Sequence edits in a nanobody designed against archaemetzincin

The target was archaemetzincin: MAGKIVIVPIGEVDGGILESLQDSIGKILEKEVCMGQALNPPDFAYNGRRKQYFSSAILLKLKEVEREIGDRVLGVVDFDLYVPSLNFVFGEADLENRVAIISLCRLRQEFYGLSEDMEQFKERVLKEGIHELGHTYGLGHCSNPLCVMHFSNRLLDTDIKKASLCPQCGKRFKQGRLSPD

The starting binder was a nanobody, numbered here sequentially rather than by an antibody scheme: QVQLVETGGGLVQTGGSLRLSCKASGRTFSLPAMGWFRQAPGKERDFVAKIFRNGDEITYADSVKGRFTISRDNASNMVYLLMNNLKPEDTAVYYCAATSIWNRYSNSPEYYSYWGQGTQVTVSS

Modelled complex:
């Protein structure tokens, strides 16, 4: 069994969002997607002044998740992430170790003082998840603003792009699935 | 195993130019990003420039912006740093580095898993 995606919730994450994400990723990427055992947030990653978790430290923890060769791990958190020099990040990916992380909290309208929009939230979560997973398959950023691999500097960029890979990125994605280890 | 090799360092006068080269293994060259760091005596390694594998995303440290140019040549697995209008404060050991992390804005050495041995650049007055 090769090339599945393991979704790993870290801390408290809504089960309905996880289920929606699992189903949609499986359809779009044409991969087997399963739920891994939930993890606790690592205390040493928390920065009390920022009230955020250091994204890269959590990403390193995800390397330890048991899996088969060719599997990818997508960590899902509902707390705020940072890296040095940035105010926050939506996610991060490690190509060599085949792990990625996304954060849900800033994808909600409520974070910005606006009314809840569950369908927009699910769509944003899916786009960010596929974007970071695409990096674990060797995809870079795409110049097509409708491609999920287009870099999102702001949520508007995320809302404009589709959850799907453009034809060129889709071809590269399939080639990565077939590469020898 | 040596995966990154820098060349092109040396002594140059203030206002002069140098081009540093970094030869990467095929595997290392395929990683998301490569970059340059520098370390002056008694100081920590400082970010200089980063270029992503697709060549379209480039970041420079503020202190070198407009003077230095990073580029990559996929045919030869090379990354270059063209340094113009050199100043004495550019004196340092310059390191080529590579990362498997897709983090567009991080400039910290801790994100880089692969490092060359360094090449000395000395800018005389």
């Amino acid at each position: 069994m090769a090339g599945k995606i393991v979704i790993v919730p870290i801390g408290e994450v809504d089960g309905g969002i996880l289920e929606s994400l699992q189903d949609s990723i499986g359809k779009i990427l044409e991969k087997e997607v399963c739920m891994g055992q939930a993890l606790n947030p690592p205390d040493f990653a928390y920065n009390g002044r920022r009230k955020q978790y250091f994204s890269s430290a959590i990403l390193l923890k995800l390397k330890e998740v048991e899996r088969e060769i060719g599997d990818r791990v997508l960590g899902v958190v509902d707390f705020d992430l940072y890296v040095p020099s940035l105010n926050f990040v939506f996610g991060e990916a490690d190509l060599e170790n085949r792990v990625a992380i996304i954060s849900l909290c800033r994808l909600r309208q409520e974070f910005y003082g606006l009314s809840e929009d569950m369908e927009q939230f699910k769509e944003r979560v899916l786009k960010e998840g596929i974007h970071e997973l695409g990096h674990t398959y060797g995809l870079g950023h795409c110049s097509n603003p409708l491609c999920v691999m287009h870099f999102s500097n702001r949520l508007l960029d995320t809302d404009i792009k589709k959850a799907s890979l453009c034809p060129q990125c889709g071809k590269r994605f399939k080639q990565g699935r077939l590469s020898p280890d | 195993q040596v995966q990154l090799v820098e060349t092109g360092g040396g002594l140059v006068q203030t206002g002069g130019s140098l081009r540093l080269s970094c030869k990467a293994s095929g595997r290392t060259f395929s990683l998301p990003a490569m970059g340059w760091f520098r370390q002056a005596p008694g100081k920590e390694r400082d970010f200089v420039a980063k270029i992503f594998r697709n060549g379209d995303e480039i970041t420079y440290a503020d202190s070198v912006k407009g003077r230095f140019t990073i580029s990559r040549d996929n045919a030869s697995n090379m990354v270059y740093l063209l340094m113009n209008n050199l100043k004495p404060e550019d004196t340092a050991v310059y390191y080529c580095a590579a990362t498997s992390i897709w983090n567009r804005y991080s400039n910290s050495p801790e994100y880089y898993s692969y490092w060359g041995q360094g090449t000395q650049v000395t800018v005389s007055s």

All structures and changes in binding were computed predictions, not measurements.

Round 1 introduced p.Ser30Thr and p.Pro32Trp into the binder's CDR1, where Ser30 grazed target Leu95 and Pro32 rested against it. In terms of predicted binding, the pair made the binder inferior to the running best, then the starting design. The variant could not be placed reliably on the target. Tryptophan may have been too bulky beside target Leu95, although neither edit was tested alone.

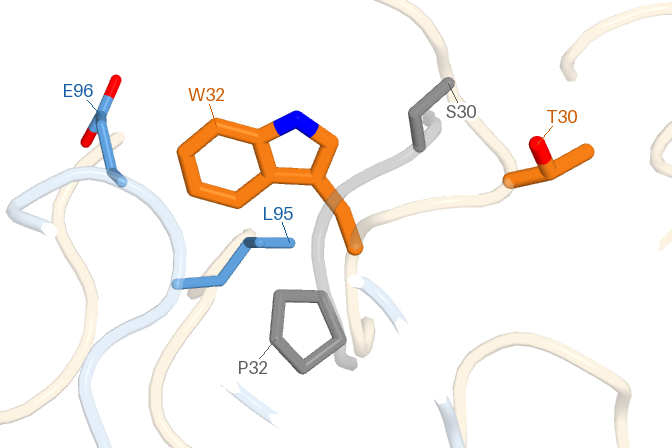
The p.Pro32Trp and p.Ser30Thr variant is laid onto the earlier pose near target Leu95 and Glu96, with old side chains gray, new ones orange and target residues blue. Here and below, any dashes link polar atoms that lie close in one sampled model; only those that persist from model to model count as bonds in the text.

Round 2 combined p.Ser30Asn, beside target Leu95, with p.Ile101Ala in CDR3, where the isoleucine lay against target strand residues Glu92 and Asp94. With these edits applied, binding was predicted to be reduced. No dependable model of the complex emerged, but alanine was plausibly too short to cover the strand as isoleucine had.

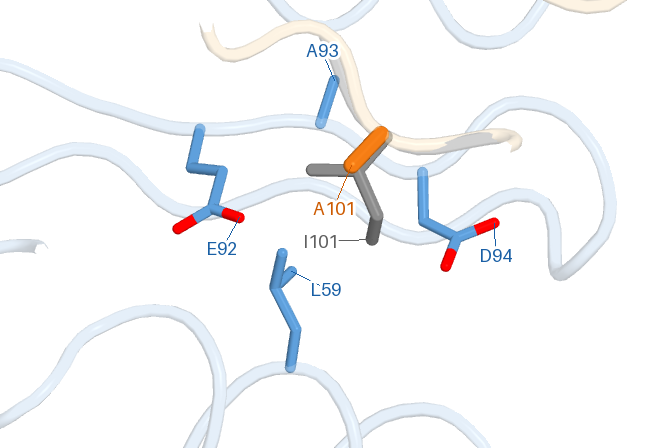
The p.Ile101Ala edit is shown with target Leu59, Glu92, Ala93 and Asp94.

Round 3 tested p.Trp102Thr and p.Tyr111Trp in CDR3. Binder Trp102 lay against target His135, Leu139 and Gly140 and hydrogen bonded to the backbones of Ala93 and His135, while binder Tyr111 contacted target Phe54 and hydrogen bonded to Ser56. In the prediction, the variant looked like a worse binder than the running best. Its position was uncertain; threonine probably could not replace the broad surface of an aromatic ring, though the larger residue at 111 may also have mattered.

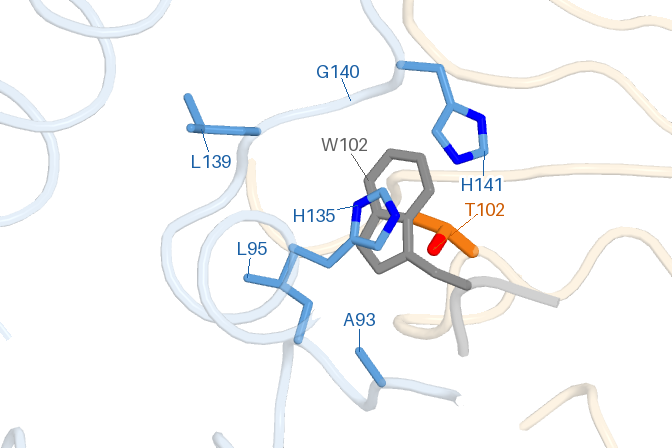
The p.Trp102Thr edit is laid onto the earlier pose beside target Ala93, His135, Leu139 and Gly140.

Round 4 made p.Ile101Arg, facing target Glu92 and Asp94, and p.Tyr111Leu, facing target Phe54 and Ser56. The predicted direction of binding was upward, and both edits were carried forward. Arg101 formed salt bridges with both target carboxylates and touched target Leu59, whereas Leu111 only brushed target Ser56 and Glu92. Elsewhere, binder Asn103 met target Glu92 and binder Ser106 and Ser108 engaged target Pro84, although binder Trp102 lost its backbone bond to target Ala93. Placing a positive charge against two acids was the likeliest benefit, but the two edits were not separated.

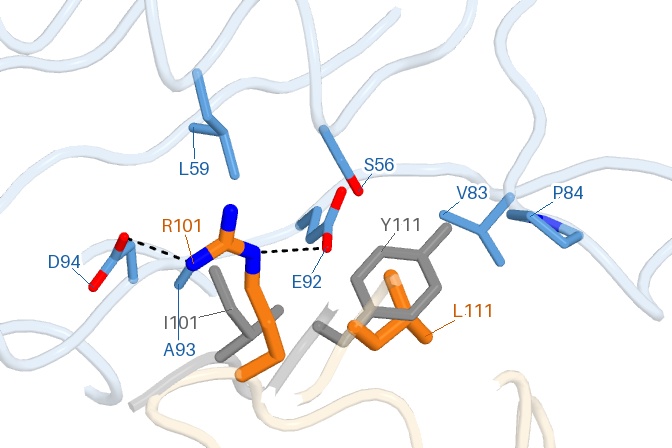
The p.Ile101Arg and p.Tyr111Leu edits are shown with target Ser56, Leu59, Glu92 and Asp94.

Round 5 paired p.Ser100Gly with p.Arg104Gln, both in CDR3. Ser100 hydrogen bonded to target Asp94, shared a backbone bond with Leu95 and touched Glu96; binder Arg104 leaned on target Phe151. Relative to the running best, the edits were predicted to strongly disfavor complex formation. Gly100 kept only the backbone bond, and Gln104 exchanged target Phe151 for a hydrogen bond to target His141. Losing the serine hydroxyl, loosening the loop or leaving Phe151 may have outweighed the contacts gained by binder Arg101 and Trp102.

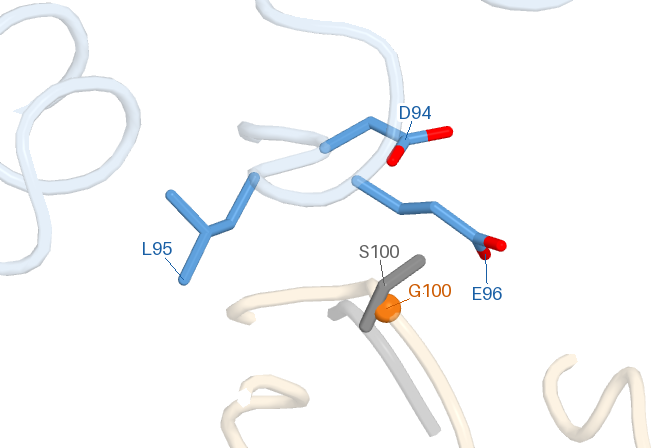
The p.Ser100Gly edit is shown with target Asp94, Leu95 and Glu96.

Round 6 applied p.Ser100Leu, at the serine bonded to target Asp94 and Leu95, and p.Ser108Ala, at a CDR3 contact with target Pro84. In terms of expected binding, this made the binder far inferior to the running best. The bound arrangement was unresolved. Leucine has no hydroxyl to offer target Asp94 and may have crowded the closely paired backbones.

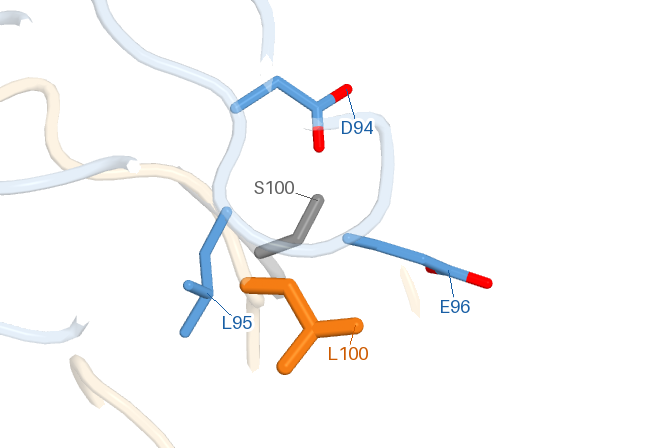
The p.Ser100Leu edit appears beside target Asp94, Leu95 and Glu96.

Round 7 changed the same serine by p.Ser100Lys and added p.Leu111Ser, at a residue just within reach of target Ser56 and Glu92. With both applied, predicted binding was greatly reduced. No trustworthy contacts could be assigned. Lysine might seem suited to target Asp94 and Glu96, so the result suggested that fit at binder position 100 mattered more than charge, with the caveat that position 111 also changed.

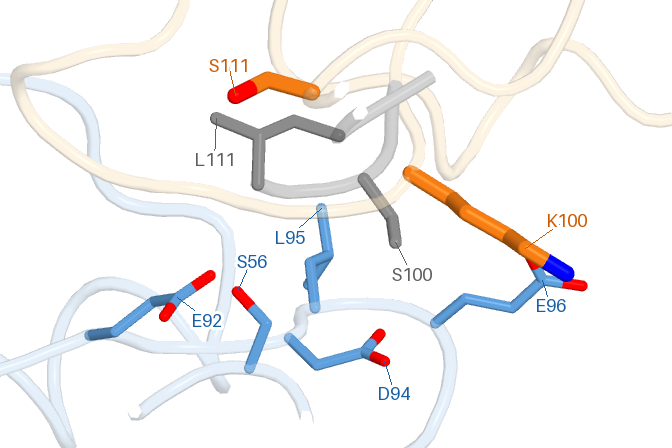
The p.Ser100Lys and p.Leu111Ser edits are shown with target Ser56, Glu92, Asp94 and Glu96.

Round 8 joined p.Asn103Ser, at a CDR3 contact with target Glu92, to p.Leu111Tyr, which restored the original residue near target Ser56. The modelled variant looked like a much worse binder than the running best and had no well-defined placement. Tyrosine had fitted the starting design, so it may have competed for space with the newer binder Arg101, or the shorter side chain at 103 may have been responsible.

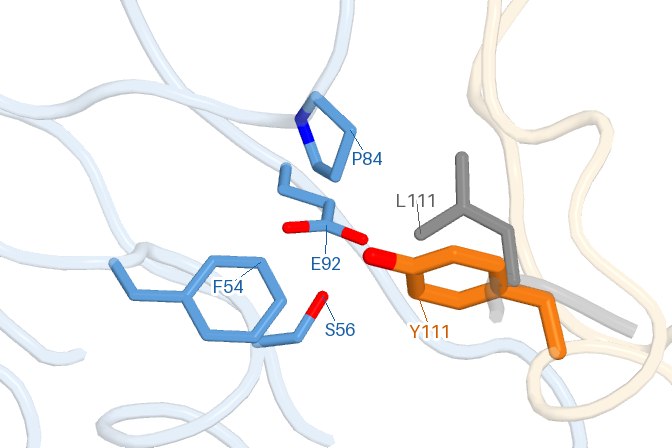
The p.Leu111Tyr edit is shown with target Phe54, Ser56, Pro84 and Glu92.

Round 9 comprised p.Trp102Gln and p.Asn107Gln in CDR3. The tryptophan covered target His135, Leu139 and Gly140, while the asparagine skimmed target Ser85. Predicted binding moved sharply downward. The complex could not be modelled with confidence, but, as in round 3, a polar side chain seemed a poor substitute for a flat ring at binder position 102.

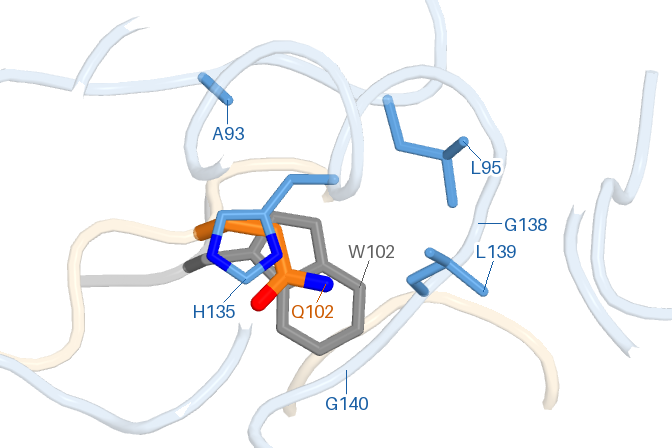
The p.Trp102Gln edit appears among target Leu95, His135, Leu139 and Gly140.

Round 10 introduced p.Arg101Tyr, at the salt bridges to target Glu92 and Asp94, and p.Ser108Trp, next to target Pro84. Relative to the running best, the pair was computed to heavily disfavor complex formation. No clear binding geometry was obtained. Neutral tyrosine cannot form those salt bridges, and tryptophan may also have crowded the target loop.

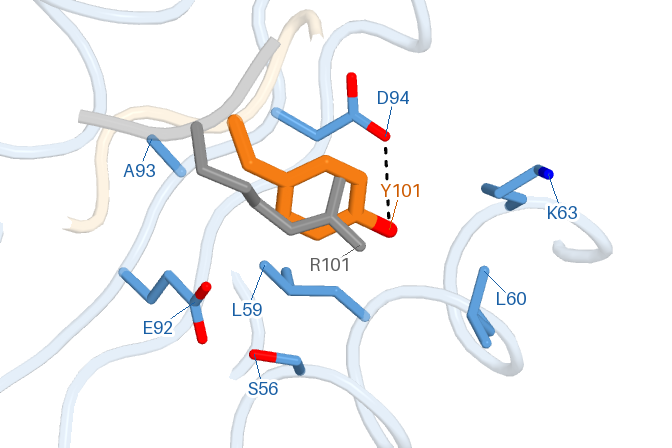
The p.Arg101Tyr edit is shown with target Ser56, Leu59, Glu92 and Asp94.

Round 11 tested p.Asn103Leu, against target Glu92, and p.Tyr114Asp, at a CDR3 tyrosine that touched and hydrogen bonded to target Glu96. Predicted affinity was much diminished versus the running best. The new contacts remained unknown, but aspartate would be expected to repel target Glu96, and leucine offered no polar partner for target Glu92.

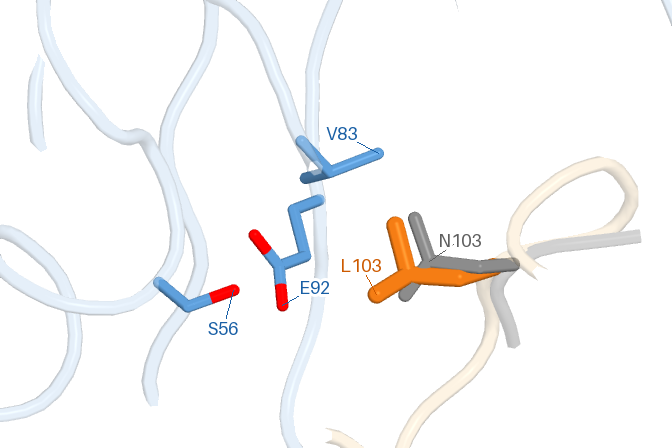
The p.Asn103Leu edit is shown with target Ser56, Val83 and Glu92.

Round 12 made p.Ser30Val, at the fringe of target Leu95, and p.Trp102Phe, over target His135, Leu139 and Gly140. In terms of predicted binding, the edits made the binder superior to the running best, and both were kept. Val30 reached target Glu96, and Phe102 settled against target Leu95, His135 and Gly140. Binder Pro32 eased away from target Leu95, and binder Arg53 lost its hydrogen bond to the backbone of target Gly138. The smaller ring may have fitted better, or valine may have added useful surface; the mixed contact changes did not settle which.

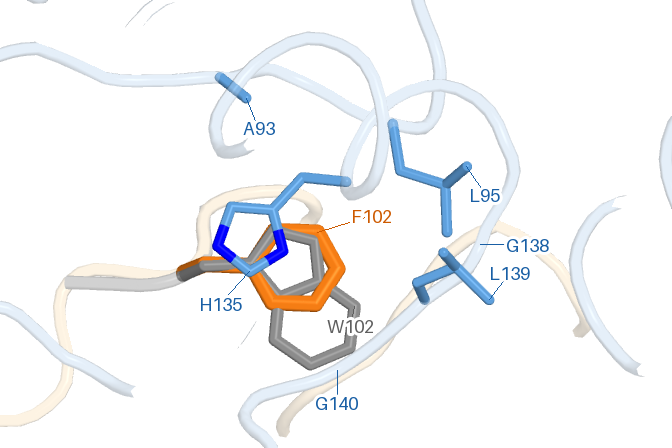
The p.Trp102Phe edit is shown with target Leu95, His135, Leu139 and Gly140.

Round 13 combined p.Phe102Met, at the ring lying on target Leu95, His135 and Gly140, with p.Tyr114Arg, at the hydrogen bond to target Glu96. With these applied, modelled binding was reduced. Met102 made a backbone bond to target Ala93 but kept only His135 of the ring's partners. Arg114 formed a salt bridge with target Glu96, binder Pro32 returned to target Leu95, and binder Asn103 left target Glu92. The new interactions apparently did not compensate for the loss of two aromatic side chains.

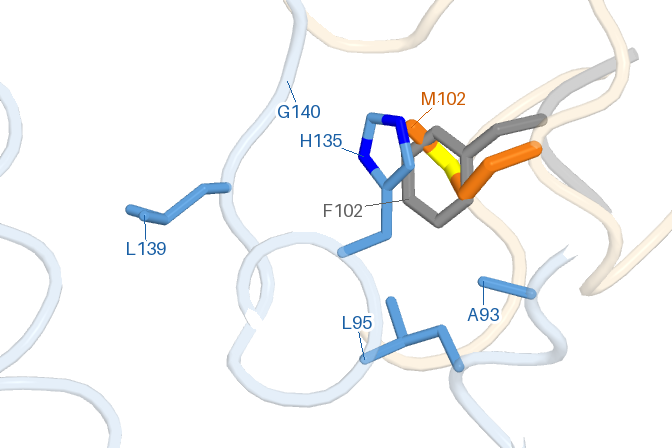
The p.Phe102Met edit appears beside target Ala93, Leu95, His135 and Gly140.

Round 14 paired p.Pro32Ala, in only glancing contact with target Leu95, with p.Arg104Lys, where arginine lay against target His141 and Phe151. By prediction, this variant looked like a better binder than the running best, and it took that place. Ala32 still grazed target Leu95, Lys104 retained only target Phe151, and binder Phe102 gained target Leu139. These contacts did not clearly explain the improvement, although the smaller side chains may have let the ring seat more fully.

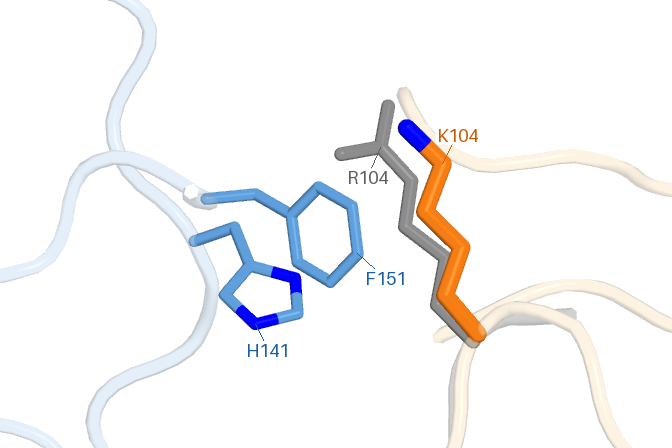
The p.Arg104Lys edit is shown with target His141 and Phe151.

Round 15 applied p.Ser100Leu, at the serine engaging target Asp94, Leu95 and Glu96, and p.Phe102Trp, at the ring contacting target Leu95, His135, Leu139 and Gly140. The predicted direction of binding was steeply downward, and no reliable complex was found. Tryptophan had been accommodated in earlier designs, whereas every replacement of binder Ser100 had accompanied a large decline, making leucine the likelier cause.

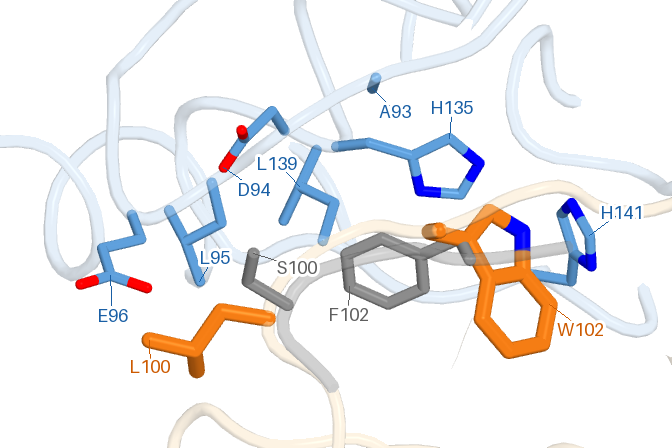
The p.Phe102Trp and p.Ser100Leu edits are shown with target Asp94, Leu95, Glu96, His135 and Leu139.

Round 16 introduced p.Asp56Arg in CDR2 and p.Asn107Thr in CDR3, at binder residues with no consistent target contact. Relative to the running best, the edits were predicted to leave complex formation about the same, and they were not kept. Arg56 brushed target His141 and Ser143, and Thr107 made a backbone hydrogen bond to target Ser85. These contacts were probably too peripheral to add much.

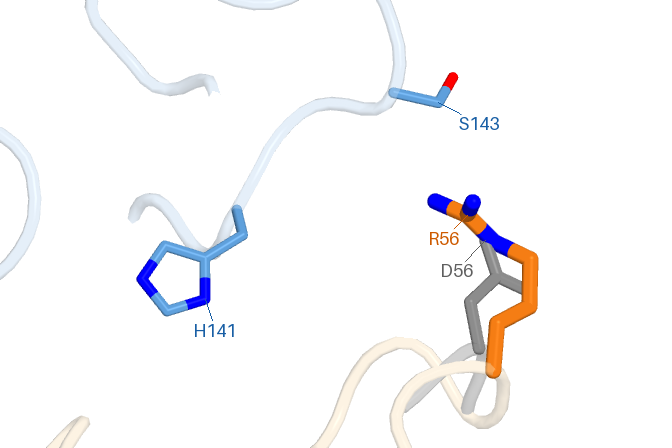
The p.Asp56Arg edit is shown with target His141 and Ser143.

Round 17 tested p.Asp56Arg with p.Ser113Lys in CDR3; neither original residue touched the target consistently. Predicted affinity was roughly retained from the running best, which stayed unchanged. Arg56 found no stable partner, while Lys113 formed a salt bridge with target Glu96. That pairing may have gained little over the interactions both charges could make with water.

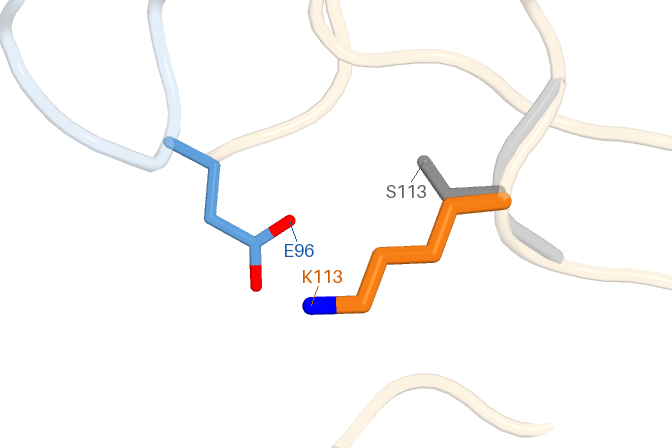
The p.Ser113Lys edit is shown with target Glu96.

The best design overall came from round 14 and was predicted to bind far better than the start, with a confidently modelled interface. It carried p.Ser30Val, p.Pro32Ala, p.Ile101Arg, p.Trp102Phe, p.Arg104Lys and p.Tyr111Leu: QVQLVETGGGLVQTGGSLRLSCKASGRTFVLAAMGWFRQAPGKERDFVAKIFRNGDEITYADSVKGRFTISRDNASNMVYLLMNNLKPEDTAVYYCAATSRFNKYSNSPELYSYWGQGTQVTVSS

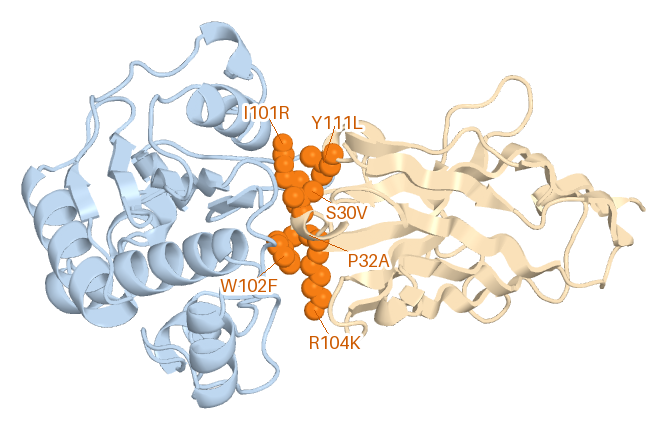
The whole final complex is shown with the target pale blue, the binder pale orange and the side chains that differ from the start as orange spheres.

The predictions favored an interface carried by the binder's CDR3, although paired edits made each residue's role an inference. At its center were a small hydrogen-bonding serine at 100 for target Asp94, a positively charged arginine at 101 for target Glu92 and Asp94, and an aromatic ring at 102, phenylalanine in the best design, for target Leu95, His135, Leu139 and Gly140. Around these, the favored binder placed polar Asn103 against target Glu92, Lys104 and Tyr105 against target Phe151, small Ser106 and Ser108 at target Pro84, and Tyr114 and Val30 against target Glu96, with alanine at 32 and leucine at 111 at the margins.

The predictions disfavored binder variants that replaced Ser100, put alanine or tyrosine at 101, removed the ring at 102, replaced Asn103 or Tyr114, or introduced tryptophan at 32, 108 or 111. Positive charge was not favored everywhere: it accompanied a predicted gain at 101, where it met two acids, but brought no evident benefit at binder positions 56 and 113.